# Reading the interface of a minibinder against a BsuPI domain

A leucine near the target's C-terminus, flanked by a threonine and a pair of lysines, offers a greasy side chain amid polar neighbours. It belongs to an archaeal protein containing an intracellular proteinase inhibitor BsuPI domain, and our starting point is a 64-residue minibinder that lies across it.

Target sequence: MQDEDMEKILKLEIKSLKMGDFTLNLEIQVSNMGDIDLRLKLIDNTLATLKMMNFHGEHMFEHPIKVGSSEIYIRAGKSYVLNCKVKLPPLGSGIYYIYLASSFLLDIFPKFVYLESTLKKVIL

Starting binder: MKVEEDVEYKIISEEEFEKLAKKYGFLYQDGNLNFQFQDDDGRRLLAVKIRNTVKPLYRLYFLD

Computed backbone of the complex, before any changes:
């Protein structure tokens, strides 16, 4: 575990994304693709932070997505799913890129695990 | 408003990343994790270092 590629064990995804009136509606999934149960110790009850870049790659906005606990438990082969809404700041028309970033400790691993989802393109 | 689209990417090695950096230079850089290039056709590329990997790897996104 200590020197394993975390991309093979844990996956952070935006499973679905819908635009509402000045809101993003997200289905976030954290999957345990390994064969042991995992307990994730969260910083400030934060599952992941939504990050938004403009067309030029500048970060315009970020929003921590919190849960009601300082820990989440994900059994081997299972996923933790959260549906949330994020209110957008005033943004101009154009192309934006969003992703999720997360950092946490595992109870079986003494270092922070850092995960990022892949990018999604949003056109406003 | 348009709904989200997946951004095309591929996984590249550190050697491939270094070749891109040497060839094109950085159009934009955010720390040691996010690197933007512009290729000879004007296409923007974004390399994001994948963290917590045994070998250094990057996601190379093809931006518009």
């Amino acid at each position: 575990m200590q020197d394993e590629d975390m991309e093979k064990i844990l996956k952070l995804e935006i499973k679905s994304l819908k635009m509402g009136d000045f809101t993003l509606n997200l289905e976030i999934q954290v999957s345990n693709m390994g064969d042991i149960d995992l307990r994730l110790k969260l910083i400030d009850n934060t599952l992941a932070t939504l990050k938004m870049m403009n067309f030029h790659g500048e970060h315009m906005f970020e929003h921590p997505i919190k849960v009601g606990s300082s820990e989440i438990y994900i059994r081997a082969g299972k996923s933790y799913v959260l549906n949330c809404k994020v209110k957008l700041p005033p943004l101009g028309s154009g192309i934006y890129y969003i992703y999720l970033a997360s950092s946490f400790l595992l109870d079986i691993f003494p270092k922070f695990v850092y995960l990022e989802s892949t990018l999604k393109k949003v056109i406003l | 408003m348009k709904v989200e689209e997946d951004v095309e990417y591929k996984i590249i090695s550190e050697e491939e990343f270094e070749k891109l950096a040497k060839k094109y230079g950085f159009l934009y850089q955010d720390g040691n994790l996010n690197f933007q290039f512009q290729d000879d056709d004007g296409r923007r590329l974004l390399a994001v270092k994948i963290r917590n990997t045994v070998k250094p790897l990057y996601r190379l996104y093809f931006l518009d």

All structures and outcomes here come from comparing computed models, and none is measured. Each design is judged against the parent sequence, the best binder so far. Substituted residues always belong to the binder, and their partners to the target.

## The target's strand edges and histidine loop

Leucine in place of Glu4, asparagine in place of Thr53 and asparagine in place of Tyr61 likely make a looser binder than the parent sequence. Leu4 extends its packing from target Leu17 to Lys18 and Val122, but Asn53 lets go of Asp5. Tyr61 lies against target Thr118 and Leu119 and hydrogen bonds to the Leu119 backbone, whereas the shorter Asn61 only touches Leu119. These losses may outweigh the new packing.

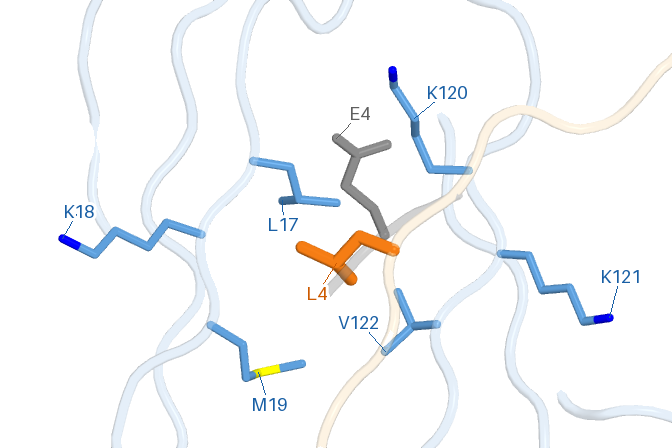
Leucine in place of Glu4 near target Leu17, Lys18 and Val122, with the old side chain gray, the new one orange and target residues blue. Only one of the repeated predictions is pictured each time, with dashes for its possible hydrogen bonds; some don't hold up in repeat predictions, and the text doesn't count them.

The binder bearing tyrosine in place of Asp30, arginine in place of Asn34 and methionine in place of Val48 is predicted to outperform the parent sequence by a wide margin. The old side chains hardly reach the target. Tyr30 now covers target His56, Gly57 and Glu58 and hydrogen bonds to the His56 backbone. Arg34 bonds to His59 and the Gly57 backbone, while Met48 settles against Tyr99 and Leu119. Greater reach probably helps, though we cannot divide the credit. This design becomes the parent sequence.

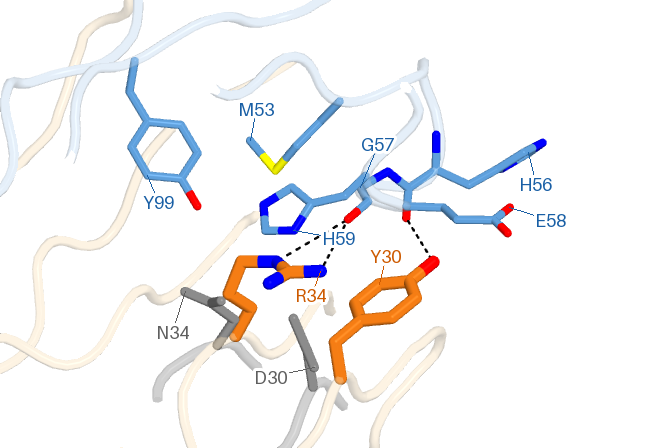
Arginine in place of Asn34 and tyrosine in place of Asp30, with target His56, Gly57, Glu58 and His59.

## Around the target's Leu119

With arginine in place of both Ile50 and Tyr61, the binder is expected to grip far worse. The model cannot place it confidently, so there are no new contacts to read. Ile50 ordinarily rests on target Glu7 and Tyr61 on Thr118 and Leu119, and long, charged side chains may suit this packing poorly.

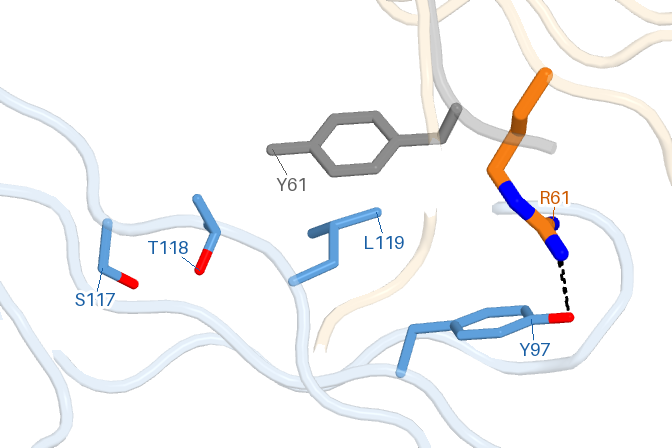
Arginine in place of Tyr61, with target Tyr97, Thr118 and Leu119.

For glutamine in place of Val7, threonine in place of Tyr30 and tyrosine in place of Arg51, the predicted binding outlook is strongly negative. Gln7 keeps valine's backbone bond to target Leu119 but no longer packs on Lys120 or Lys121. Thr30 makes no lasting contact with the histidine loop, and binder Tyr28 and Arg34 also lose bonds there. Tyr51 meets target Tyr114 as arginine does, so the other substitutions are likelier causes.

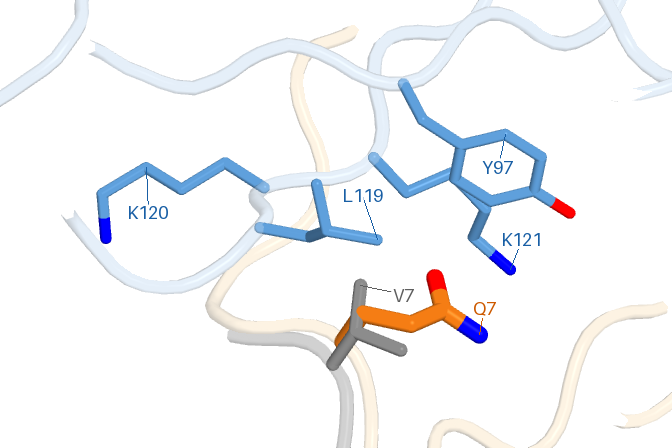
Glutamine in place of Val7, with target Tyr97, Leu119, Lys120 and Lys121.

According to the prediction, glutamine in place of Arg34 and tryptophan in place of Arg59 make the binder worse at holding the target. Gln34 still bonds to the target's Gly57 backbone but gives up His59, and binder Tyr30 loses its bond to His56. Trp59 exchanges a salt bridge with target Glu7 for packing on Ser117 and Thr118, which apparently does not repay the lost polar contacts.

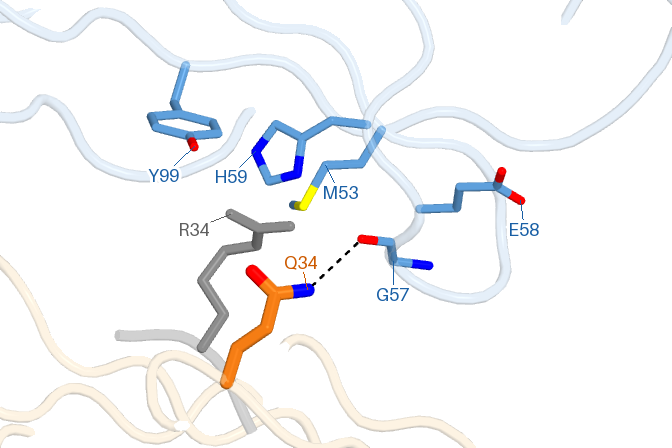
Glutamine in place of Arg34, with target Gly57, His59 and Tyr99.

Aspartate in place of Glu5 and leucine in place of Tyr61 likely make a much looser binder. No reliable arrangement of the complex emerges. Glu5 only grazes the target in the parent sequence, so suspicion falls on Leu61, which has neither a ring nor a hydroxyl to offer target Thr118 and Leu119.

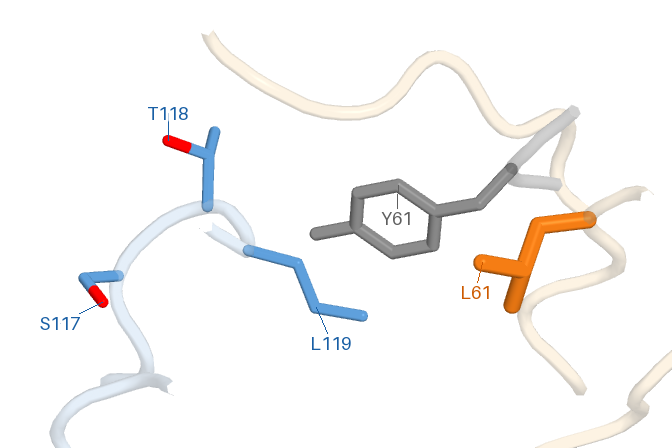
Leucine in place of Tyr61, with target Ser117, Thr118 and Leu119.

The binder bearing aspartate in place of Tyr28, glutamate in place of Val54 and phenylalanine in place of Tyr61 underperforms the parent sequence in the model. Phe61 preserves the ring packing but, lacking a hydroxyl, loses the bond to target Leu119. Asp28 abandons target His56, and binder Tyr30 loses much of its hold as Gln36 gains contacts on that loop. Glu54 trades a backbone bond to target Asp5 for a salt bridge with Lys111, evidently too little to compensate.

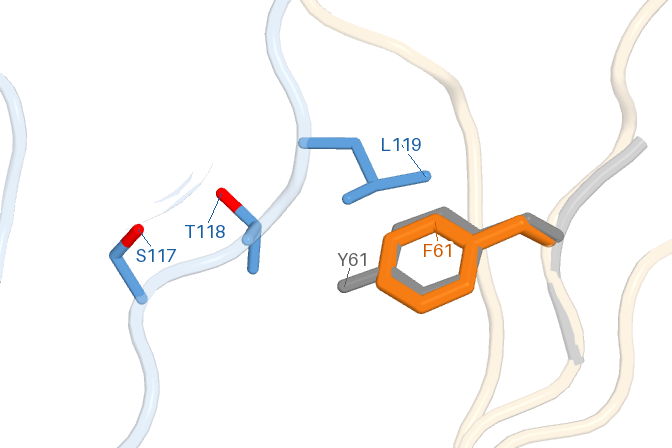
Phenylalanine in place of Tyr61, with target Thr118 and Leu119.

## The binder's N-terminal segment and its sheet

With glutamate in place of Lys2 and glutamine in place of Glu4, the binder is predicted to grip about the same. Before and after, position 2 merely brushes target Ile123 and position 4 brushes Lys121. Charge probably matters little on such loosely engaged side chains. The parent sequence stays.

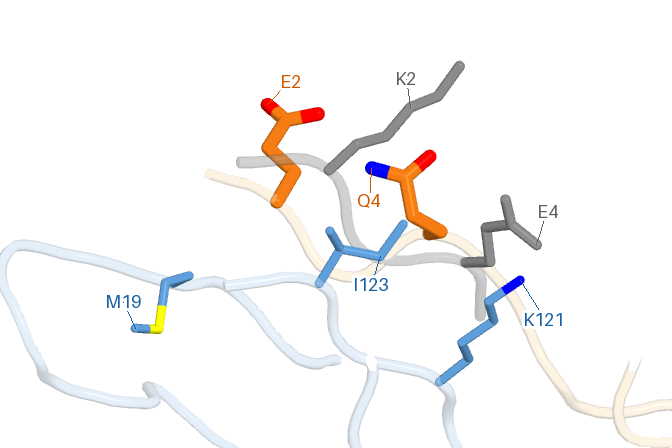
Glutamine in place of Glu4 and glutamate in place of Lys2, with target Met19, Lys121 and Ile123.

The computed binding outlook for alanine in place of Glu4 and leucine in place of Tyr61 is strongly negative. Ala4 finds target Leu17, where glutamate makes little contact at all. Leu61 still touches Leu119 but forfeits Thr118 and the backbone hydrogen bond, while binder Tyr28 and Tyr30 lose their bonds to His56. Both designs with Leu61 fare badly, which points toward that substitution.

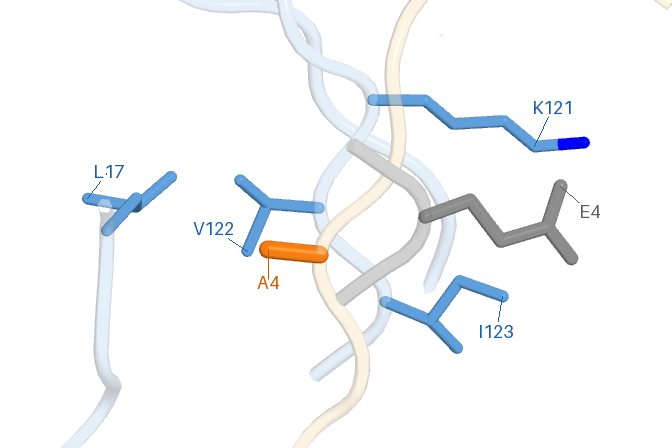
Alanine in place of Glu4, with target Leu17, Lys121 and Val122.

According to the prediction, proline in place of Glu4 and arginine in place of Tyr61 make the binder far worse at holding the target. As with the earlier Arg61 design, its position on the target is uncertain. Proline restricts the backbone and lacks an amide hydrogen, but losing the tyrosine beside target Leu119 could be explanation enough.

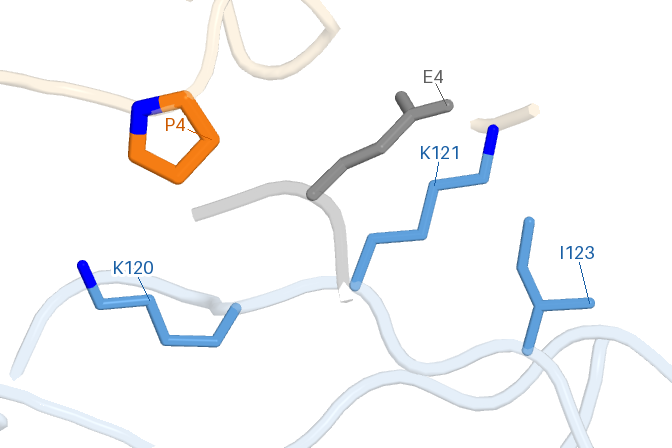
Proline in place of Glu4, with the variant laid onto the parent's pose near target Lys120, Lys121 and Ile123.

Aspartate in place of Tyr28, glycine in place of Thr53 and tyrosine in place of Arg59 likely make a far looser binder. Gly53 gains a backbone bond to target Tyr114, but Tyr59 surrenders the Glu7 salt bridge and scarcely reaches Thr118. Asp28 again leaves His56, and binder Tyr30 again loses much of its hold. A carboxylate may be unwelcome near a loop carrying target Glu58.

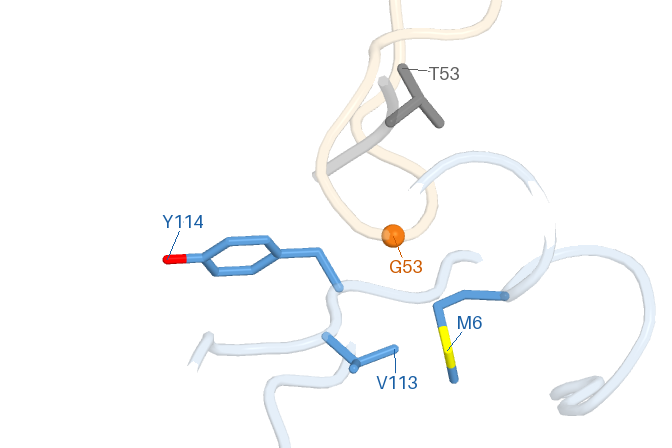
Glycine in place of Thr53, with the old binder laid onto the new pose near target Met6, Val113 and Tyr114.

The binder bearing isoleucine in place of Lys2 and phenylalanine in place of Asp6 is expected to underperform the parent sequence. Ile2 forms a backbone bond with target Ile123. However, Phe6 has no stable partner where aspartate forms a salt bridge with Lys120, and binder Val7 loses its backbone bond to Leu119. The charge pair may help keep this segment aligned.

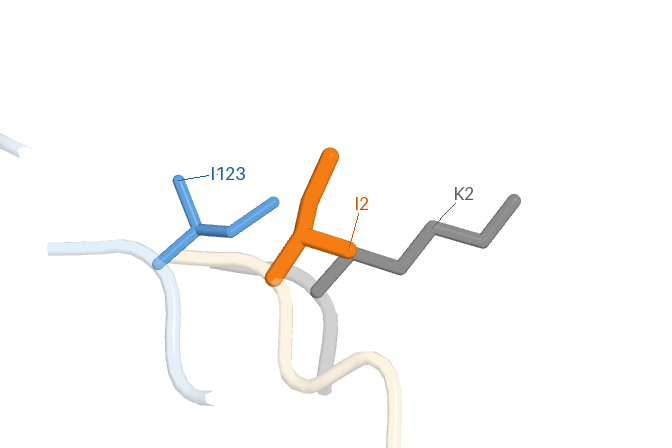
Isoleucine in place of Lys2, with target Ile123.

## The target's His56 and C-terminal stretch

With phenylalanine in place of Tyr9 and leucine in place of Gln36, the binder is predicted to grip better. Phe9 rests on target Thr118 just as tyrosine does, so the hydroxyl seems dispensable. Leu36 replaces a hydrogen bond to the His56 backbone with packing on that residue, and binder Leu46 now meets target Met53. The added nonpolar contact plausibly explains the gain, even though binder Tyr28 loses its bond to His56. Both substitutions enter the parent sequence.

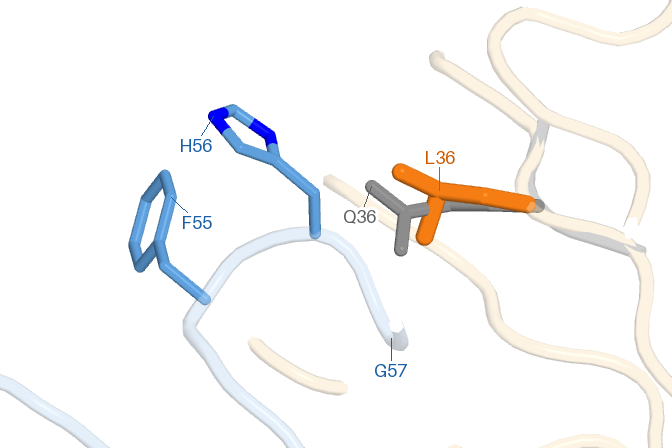
Leucine in place of Gln36, with target Phe55, His56 and Gly57.

For isoleucine in place of Val7 and phenylalanine in place of Leu63, the modelled binding outlook is strongly negative. Ile7 loses valine's packing on target Lys120 and its backbone bond to Leu119, and binder Lys2 loses a backbone bond to Ile123. Phe63 keeps target Tyr97 and adds Leu119. Two larger side chains now share these partners, and crowding may displace the N-terminal segment.

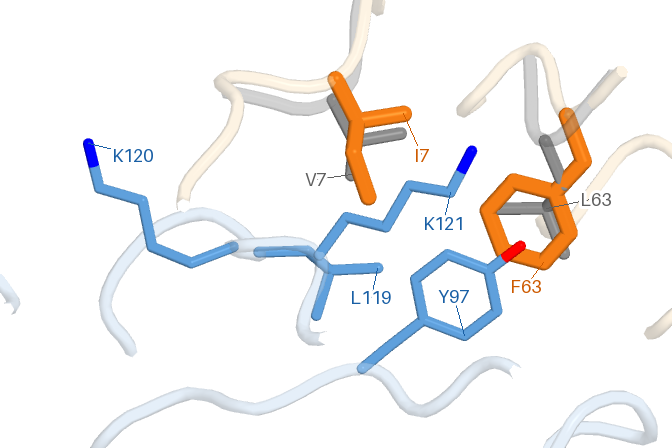
Isoleucine in place of Val7 and phenylalanine in place of Leu63, with target Tyr97, Leu119, Lys120 and Lys121.

According to the prediction, alanine in place of Glu4 and arginine in place of Tyr28 make the binder better at holding the target. Where glutamate skims target Lys121, Ala4 packs on Leu17 and Lys120 and pairs with the Leu17 backbone. Binder Lys2 shifts its backbone bond from target Ile123 to Met19. Arg28 has less contact with His56 than tyrosine does, so the closer strand pairing is the likelier benefit. This also suggests that alanine is not the problem in the earlier Leu61 design. Both substitutions are carried forward.

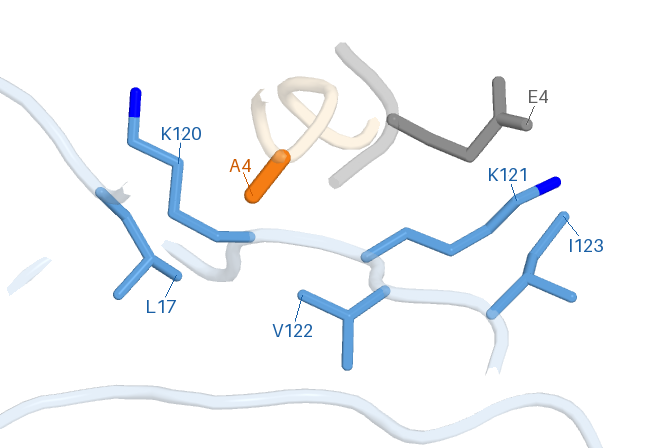
Alanine in place of Glu4, with target Leu17, Lys120 and Lys121.

Tyrosine in place of Phe9, alanine in place of Tyr30 and arginine in place of Leu57 likely make a looser binder. Tyr9 still rests on target Thr118, and Arg57 turns a glancing contact with Glu7 into a salt bridge. Ala30, however, gives up all of tyrosine's contacts with His56, Gly57 and Glu58, and binder Leu46 leaves target Met53. As with threonine, a small residue at position 30 seems unable to reach the loop.

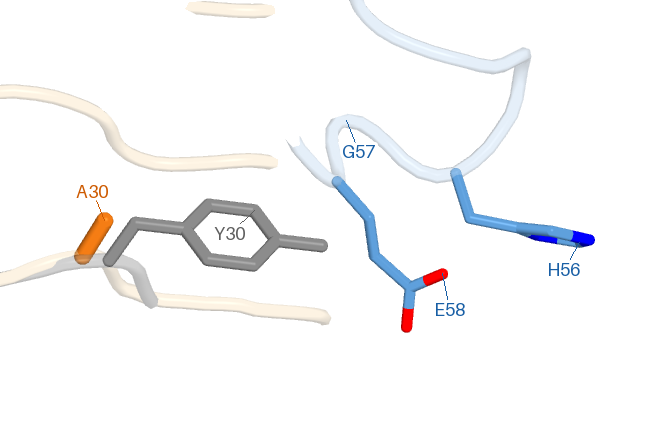
Alanine in place of Tyr30, with target His56, Gly57 and Glu58.

## What the target wants from a binder

The best design overall carries Ala4, Phe9, Arg28, Tyr30, Arg34, Leu36 and Met48 as its substitutions. It is modelled with a confident interface and predicted to bind far better than the starting binder.

Final binder: MKVAEDVEFKIISEEEFEKLAKKYGFLRQYGNLRFLFQDDDGRRLLAMKIRNTVKPLYRLYFLD

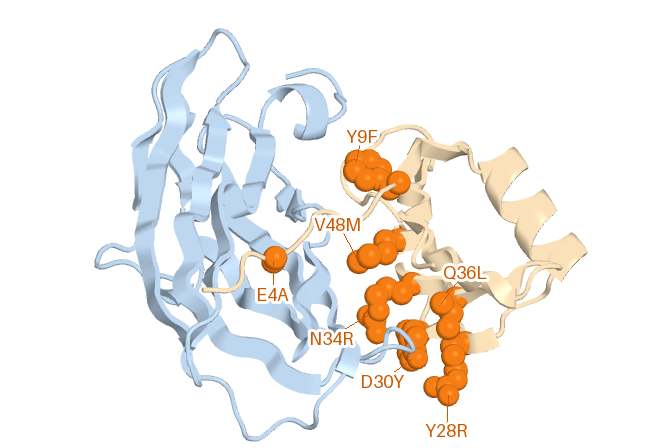
The final complex, with the target pale blue, the binder pale orange and side chains that differ from the start as orange spheres.

Because substitutions come in groups, preferences at single positions remain inferences. Around target Leu119, the predictions favor binder Tyr61, with a ring for packing and a hydroxyl for the backbone, alongside a compact Val7 and a long, nonpolar Met48. At the target's His56 to His59 loop, they favor reach: aromatic Tyr30, hydrogen-bonding Arg34 and hydrophobic Leu36. Along the binder's N-terminal segment, they favor a small Ala4 pairing with target Leu17 and an acidic Asp6 facing Lys120.

The predictions argue against replacing binder Tyr61, shrinking Tyr30 or Arg34, enlarging Val7, or placing aspartate at position 28 or an aromatic residue at position 59. A new contact at the rim is not expected to make up for losing the hold on target Leu119 or the histidine loop.